The starting design is an 83-residue helical minibinder that lays its second and third helices against a glutaredoxin domain-containing protein from Methanomicrobiales. Nothing here has been measured: structures and outcomes alike are computed predictions.

Target sequence: MAEVIVYSQKEHPQCEELKGVLREQGVSYREINIHNPEAVIALKEQGCTALEPPVISVRSGNRIQNVLTNDDLFWDGTLIREAVLDLAGKTSSVIT

Starting design: MSREELIELNLARLEAIVRERLPRLVEAGASRMDMRKQLRRAVKAYLRERGKEGPPLRLSSAEKRRILEVMFAFIAEQVAALN

The two are predicted to dock like this:
């Protein structure tokens, strides 16, 4: 069972846009403030030194399967929906 | 060169990059998710370098977004076609 974690910040439009798409797709996720020391440490241990919110990770058991940074998620300030759908396992070929 | 021809030229170049890199990622043992992520990053890097071009080769923001969307769908299709 894959666990989705969103590293976010309050009152942040890009974070709200990401969470909106996740809810639209029926993806359950946990949210942690990206500035919490635990979040900073966890992201750095995964090789993520860019702490610009949002950052999203997928974990299966004890193993992180993927991390998408703000730069992976956005182009010119707009969310790349295909990257989010891919992470959620909802590519264009997935129905229901 | 028309704008449509410019878009098609850049799409052709990006498709060639994806087709060249994908077998190397398979040989390296990358997961399908990692393949898609690395290929998406390559498309973004390519488009950023095109921002350094002068006219007439420079792509507009709308043209870049259109190319990006087409290429991300192409990447998903190419990775899904792997056995």

The binder's second helix presents a row of basic side chains to an acidic surface. Arg36 and Arg40 pair with target Asp86, Arg41 with target Asp72, and Lys44 and Arg48 with target Asp71. At one end, binder Met33 and Lys37 meet a target strand running from Asn66 to Leu68. At the other, both helices gather around Trp75 in a target loop.

Each variant is built on the best design so far, called the incumbent, and compared with it. A replacement is carried forward only if it improves predicted binding.

With isoleucine in place of Arg40, on the second helix, predicted affinity goes down. The arginine rests against target Ala83 and forms a salt bridge with target Asp86. Isoleucine cannot supply that charge, a plausible cause, but the variant cannot be placed reliably on the target, so its contacts are unknown.

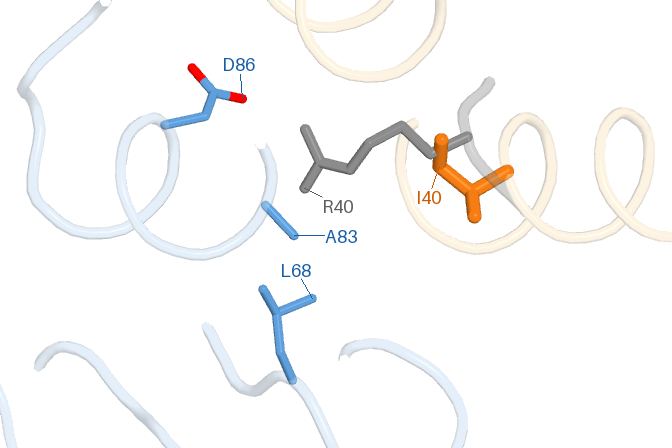
Isoleucine (orange) in place of binder Arg40 (gray), with target Leu68, Ala83 and Asp86 in blue. These views use one predicted model apiece and draw its polar contacts as dashes; a bond that most other predictions lack is treated as absent in the text.

By the model's reckoning, glutamine in place of Arg65, on the third helix, is a non-event for binding. The arginine hydrogen-bonds to the backbone of target Trp75 and lies against target Thr78. Glutamine only grazes them, which suggests that these contacts contribute little.

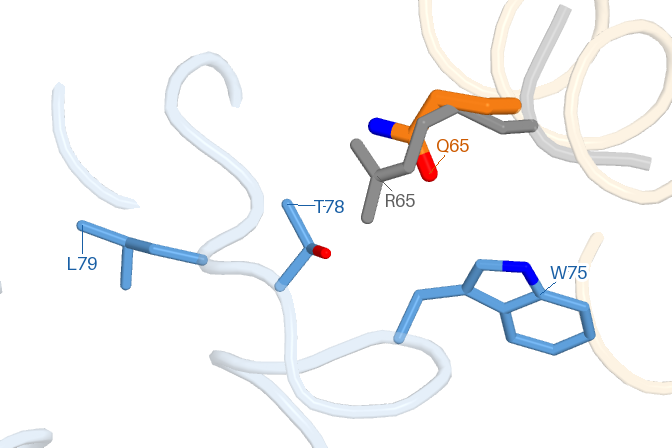
Glutamine in place of binder Arg65, with target Trp75, Thr78 and Leu79.

The variant with lysine in place of Phe72 brings no predicted gain or loss. This third-helix phenylalanine touches target Ile80 and Glu82; lysine keeps only Glu82, adding a salt bridge to it. The binder also shifts, so that its Arg65 pairs with target Asp76 and its Leu68 leaves target Ile80, among other changes. Gains and losses may cancel.

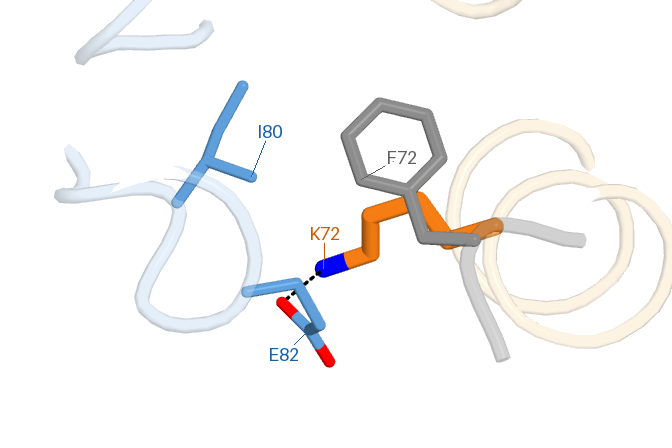
Lysine in place of binder Phe72, with target Ile80 and Glu82.

Versus the incumbent, a design with aspartate in place of Leu47, on the second helix, is predicted to bind about equally well. Aspartate stays against target Trp75, as leucine does, and adds a hydrogen bond to it. That bond may offset the packing that other binder residues lose with target Trp75, Thr78 and Ile80.

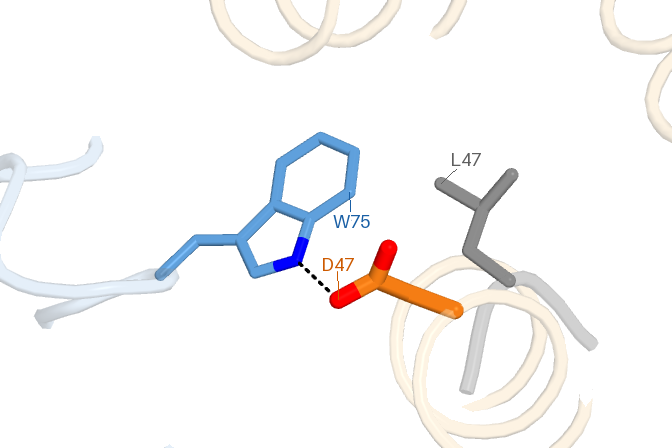
Aspartate in place of binder Leu47, with target Trp75.

As a result of leucine in place of Phe72, predicted affinity increases greatly, and this variant becomes the incumbent. The contacts do not explain the gain. Leucine touches target Glu82 but no longer Ile80, binder Leu68 also leaves that isoleucine, and binder Lys44 loses its salt bridge to target Asp71. A smaller nonpolar side chain may simply fit more comfortably than the ring.

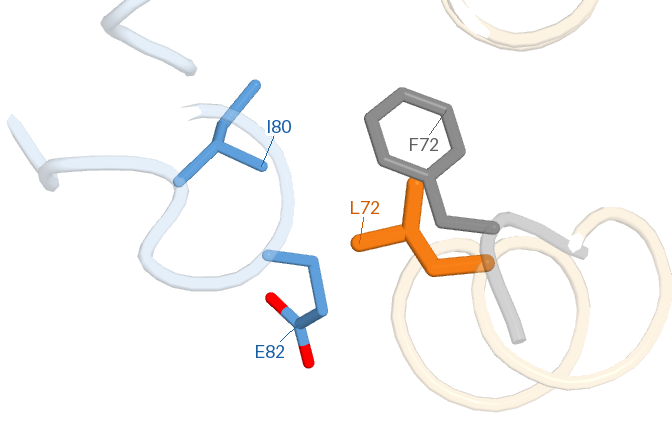
Leucine in place of binder Phe72, with target Ile80 and Glu82.

Carrying lysine in place of Arg41, the binder is expected to underperform the new incumbent. Both side chains form a salt bridge from the second helix to target Asp72, so the contacts leave the loss unexplained. Arginine's longer reach and flat guanidinium group may suit this carboxylate better.

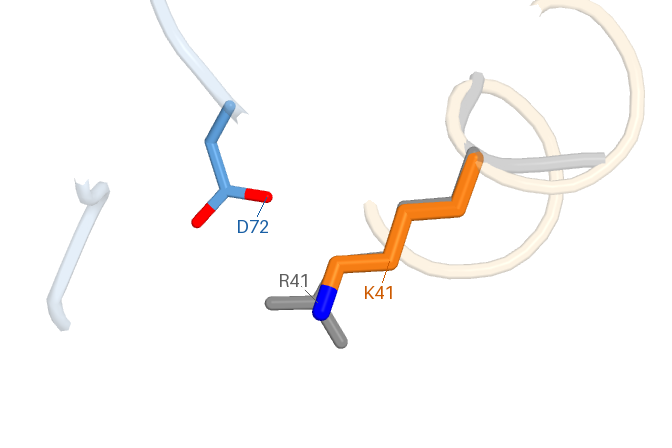
Lysine in place of binder Arg41, with target Asp72.

With histidine in place of Leu47, computed affinity goes down. Histidine still meets target Trp75, but its neighbors rearrange: binder Val43 joins the tryptophan while Arg48 and Lys64 leave it, and binder Lys44 trades packing against target Ile80 for a salt bridge with target Asp71. The polar ring seems to disturb the fit around the loop.

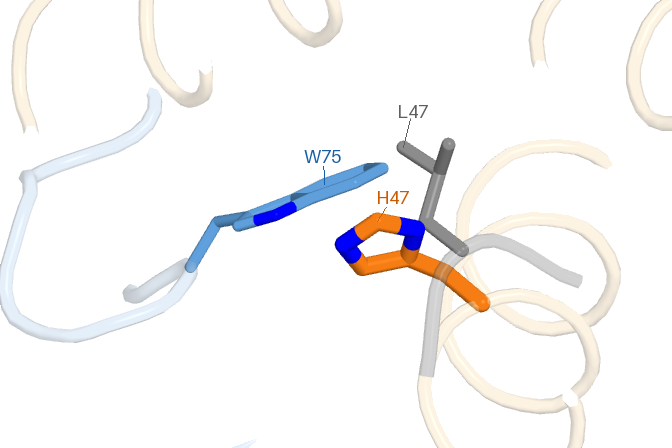
Histidine in place of binder Leu47, with target Trp75.

As modelled, alanine in place of Glu27 makes no real difference to binding. The position lies on the first helix, where neither side chain keeps a lasting contact with the target.

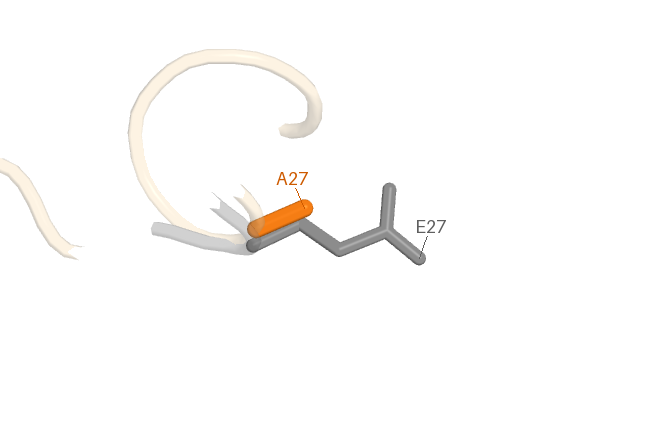
Alanine in place of binder Glu27, with no target residue near enough to draw.

The variant with tryptophan in place of Lys44 is one to drop, predicted to bind far worse. From the second helix, lysine hydrogen-bonds to the backbone of target Asp71 and Phe74 while lying along target Trp75 and Ile80. Tryptophan preserves the packing but loses the hydrogen bonds, and binder Arg48 loses its salt bridge to target Asp71. Nonpolar contact alone appears insufficient here.

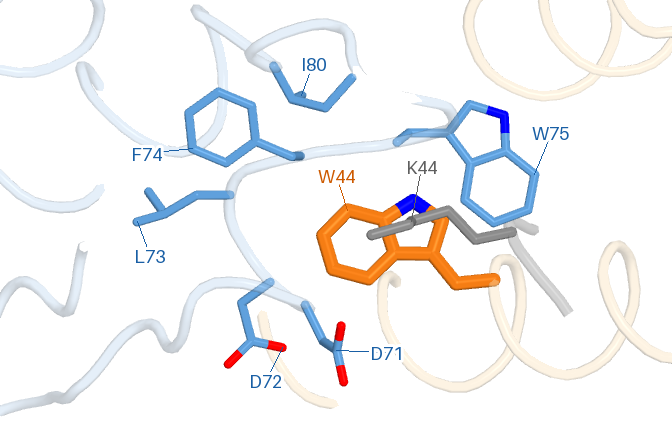
Tryptophan in place of binder Lys44, with target Asp71, Phe74, Trp75 and Ile80.

Against the incumbent, asparagine in place of Lys44 gives far weaker predicted binding. The short amide only brushes target Asp71, Trp75 and Ile80, and both the backbone hydrogen bonds and the salt bridge from binder Arg48 disappear again. Polarity without lysine's length and charge seems to be no substitute.

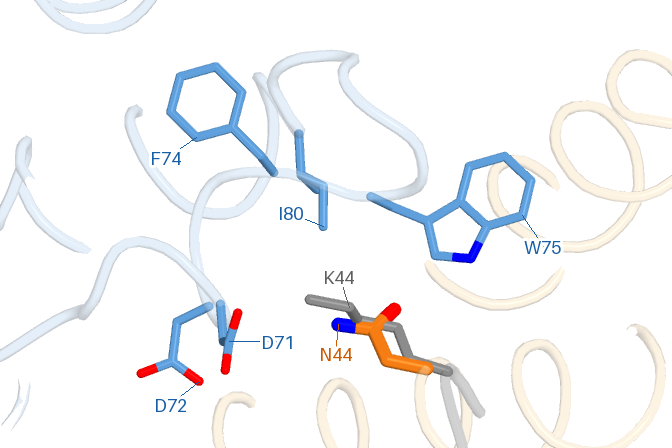
Asparagine in place of binder Lys44, with target Asp71, Phe74, Trp75 and Ile80.

As a result of asparagine in place of Leu47, modelled affinity decreases sharply. The position stays in contact with target Trp75, but binder Arg48 loses both that tryptophan and target Asp71. Binder Lys44 pairs with the aspartate instead and leaves target Ile80. The cost probably arises through these neighbors.

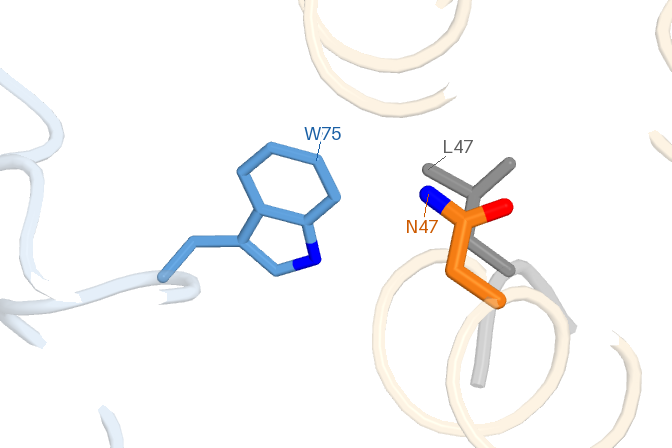
Asparagine in place of binder Leu47, with target Trp75.

Carrying arginine in place of Leu47, the binder falls short of the incumbent in predicted binding. Arginine abandons target Trp75 for a salt bridge with target Asp76. Among other rearrangements, binder Lys44 loses target Ile80, as it does with histidine and asparagine at position 47. That shared loss may matter, since the tolerated aspartate avoids it, although in the starting design.

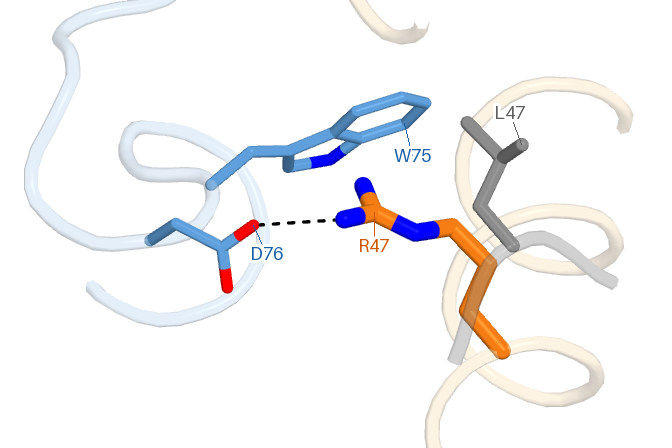
Arginine in place of binder Leu47, with target Trp75 and Asp76.

With serine in place of Lys37, predicted affinity goes down steeply. Lysine reaches from the second helix to the target strand, hydrogen-bonding to Asn66 and the Val67 backbone and resting on Leu68. Serine scarcely reaches that leucine and is apparently too short to span the gap.

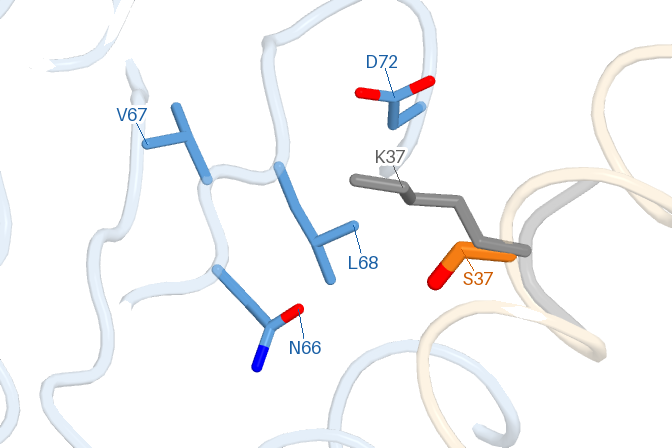
Serine in place of binder Lys37, with target Asn66, Val67, Leu68 and Asp72.

By the model's account, glutamine in place of Arg36 is a large loss for binding. Glutamine still lies against Asp86 on the target helix but, being neutral, cannot form the salt bridge. Other contacts are unchanged, which points to the charge pair as the cause.

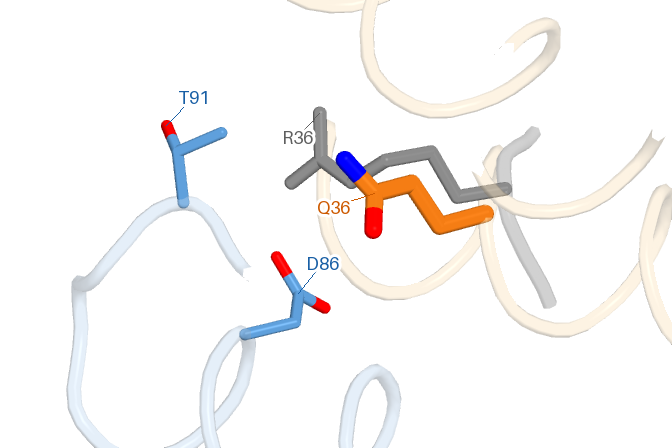
Glutamine in place of binder Arg36, with target Asp86 and Thr91.

The variant with histidine in place of Lys44 is set aside, with weaker predicted binding. Histidine retains only target Trp75, and binder Arg48 again parts from target Asp71. Every replacement at this position loses that salt bridge and the backbone hydrogen bonds, though the contacts do not show why histidine costs less.

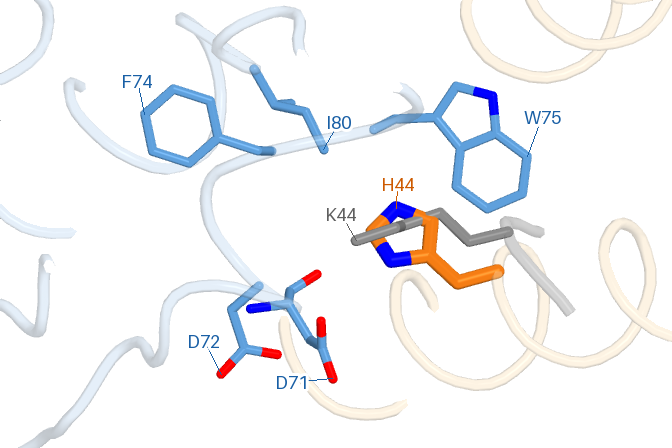
Histidine in place of binder Lys44, with target Asp71, Phe74, Trp75 and Ile80.

Versus the incumbent, a design with leucine in place of Arg36 is predicted to bind worse. Leucine touches target Asp86 without a salt bridge, and binder Arg40 slips off target Ala83. New contacts, from binder Met33 to target Lys90 and binder Lys37 to target Asp72, may make the loss milder than with glutamine.

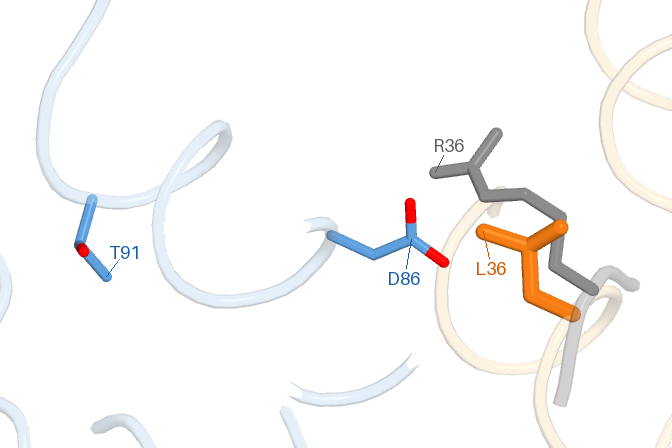
Leucine in place of binder Arg36, with target Asp86 and Thr91.

As a result of phenylalanine in place of Met33, predicted affinity increases, and this variant, which retains Leu72, becomes the incumbent. Methionine touches target Asn66 and Leu87; the ring keeps both and also reaches target Leu68 and Asp86. Fuller packing between the target's strand and helix seems to outweigh the hydrogen bond lost between binder Lys37 and target Asn66.

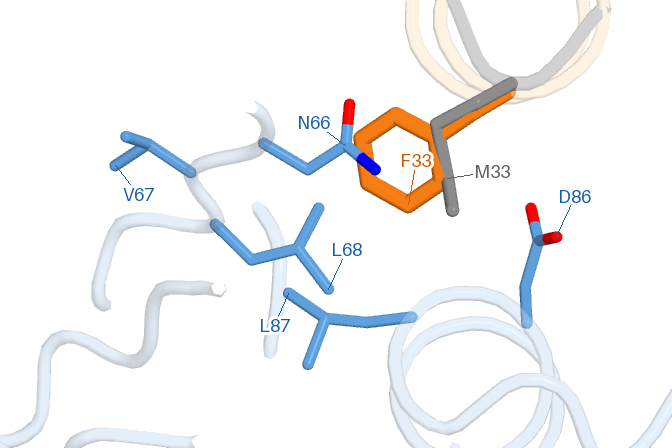
Phenylalanine in place of binder Met33, with target Asn66, Leu68, Asp86 and Leu87.

Carrying serine in place of Leu72, the binder is expected to underperform the incumbent by a wide margin. In this incumbent, leucine touches target Ile80 as well as Glu82, whereas serine keeps only Glu82. Binder Leu68 regains target Ile80 and binder Lys44 its salt bridge to target Asp71, but these apparently cannot make up for leucine's nonpolar bulk.

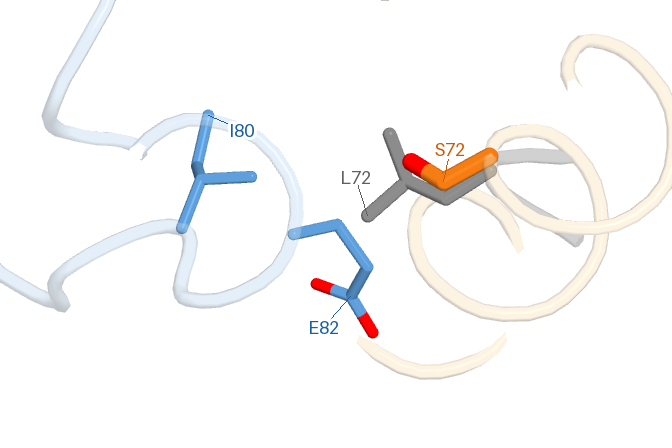
Serine in place of binder Leu72, with target Ile80 and Glu82.

With tyrosine in place of Lys37, computed affinity goes down. Tyrosine keeps lysine's contacts with target Leu68 and Asp72, but hydrogen-bonds to that aspartate instead of the backbone of target Val67. Binder Phe33 gains target Lys90, while binder Leu72 loses target Ile80. As with serine at position 37, the missing backbone bond is a likely cost.

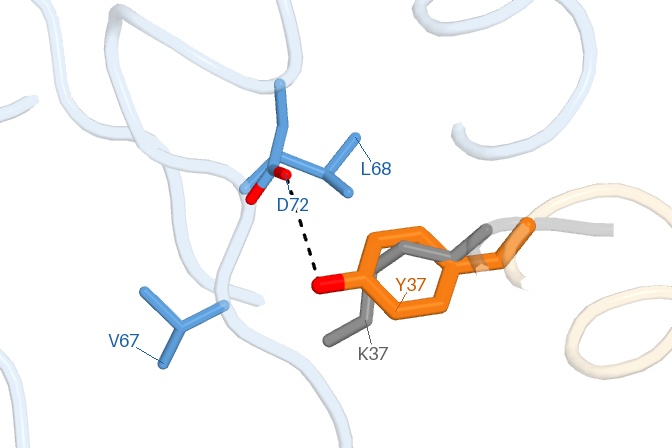
Tyrosine in place of binder Lys37, with target Val67, Leu68 and Asp72.

The best design overall carries leucine in place of Phe72 and phenylalanine in place of Met33. It is predicted to bind far better than the starting design, and its interface is modelled with confidence.

Final design: MSREELIELNLARLEAIVRERLPRLVEAGASRFDMRKQLRRAVKAYLRERGKEGPPLRLSSAEKRRILEVMLAFIAEQVAALN

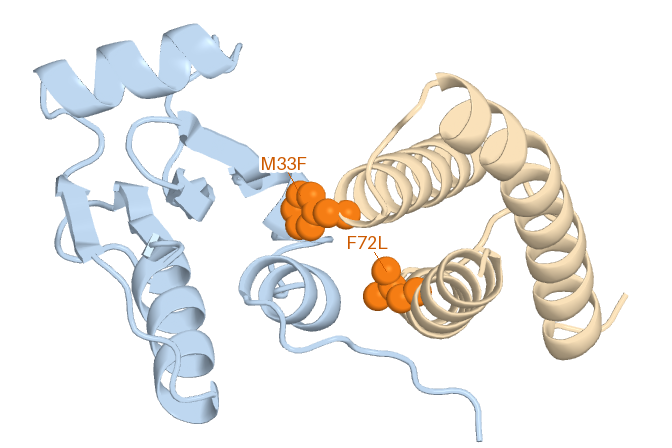
The final complex, with the target pale blue, the binder pale orange, and the changed side chains, Phe33 and Leu72, as orange spheres.

Against this target, the predictions favor long, basic side chains along the binder's second helix. Arginine suits positions 36 and 40, opposite target Asp86, and position 41, opposite target Asp72, where even lysine falls short. Lysine suits positions 37 and 44, probably because it reaches the target backbone at Val67 and at Asp71 and Phe74, respectively. Around this charged row, they favor nonpolar side chains of the appropriate size: phenylalanine at 33 between target Leu68 and Leu87, leucine at 47 beside target Trp75, and leucine at 72 near target Ile80 and Glu82.

The replacements tried at binder positions 27 and 65 make little predicted difference, as does aspartate at 47 in the starting design. The predictions weigh against neutralizing the arginines that face target Asp86, putting short or aromatic side chains at 37 or 44, placing histidine, asparagine or arginine at 47, and exchanging the leucine at 72 for a bulky ring or a small polar group.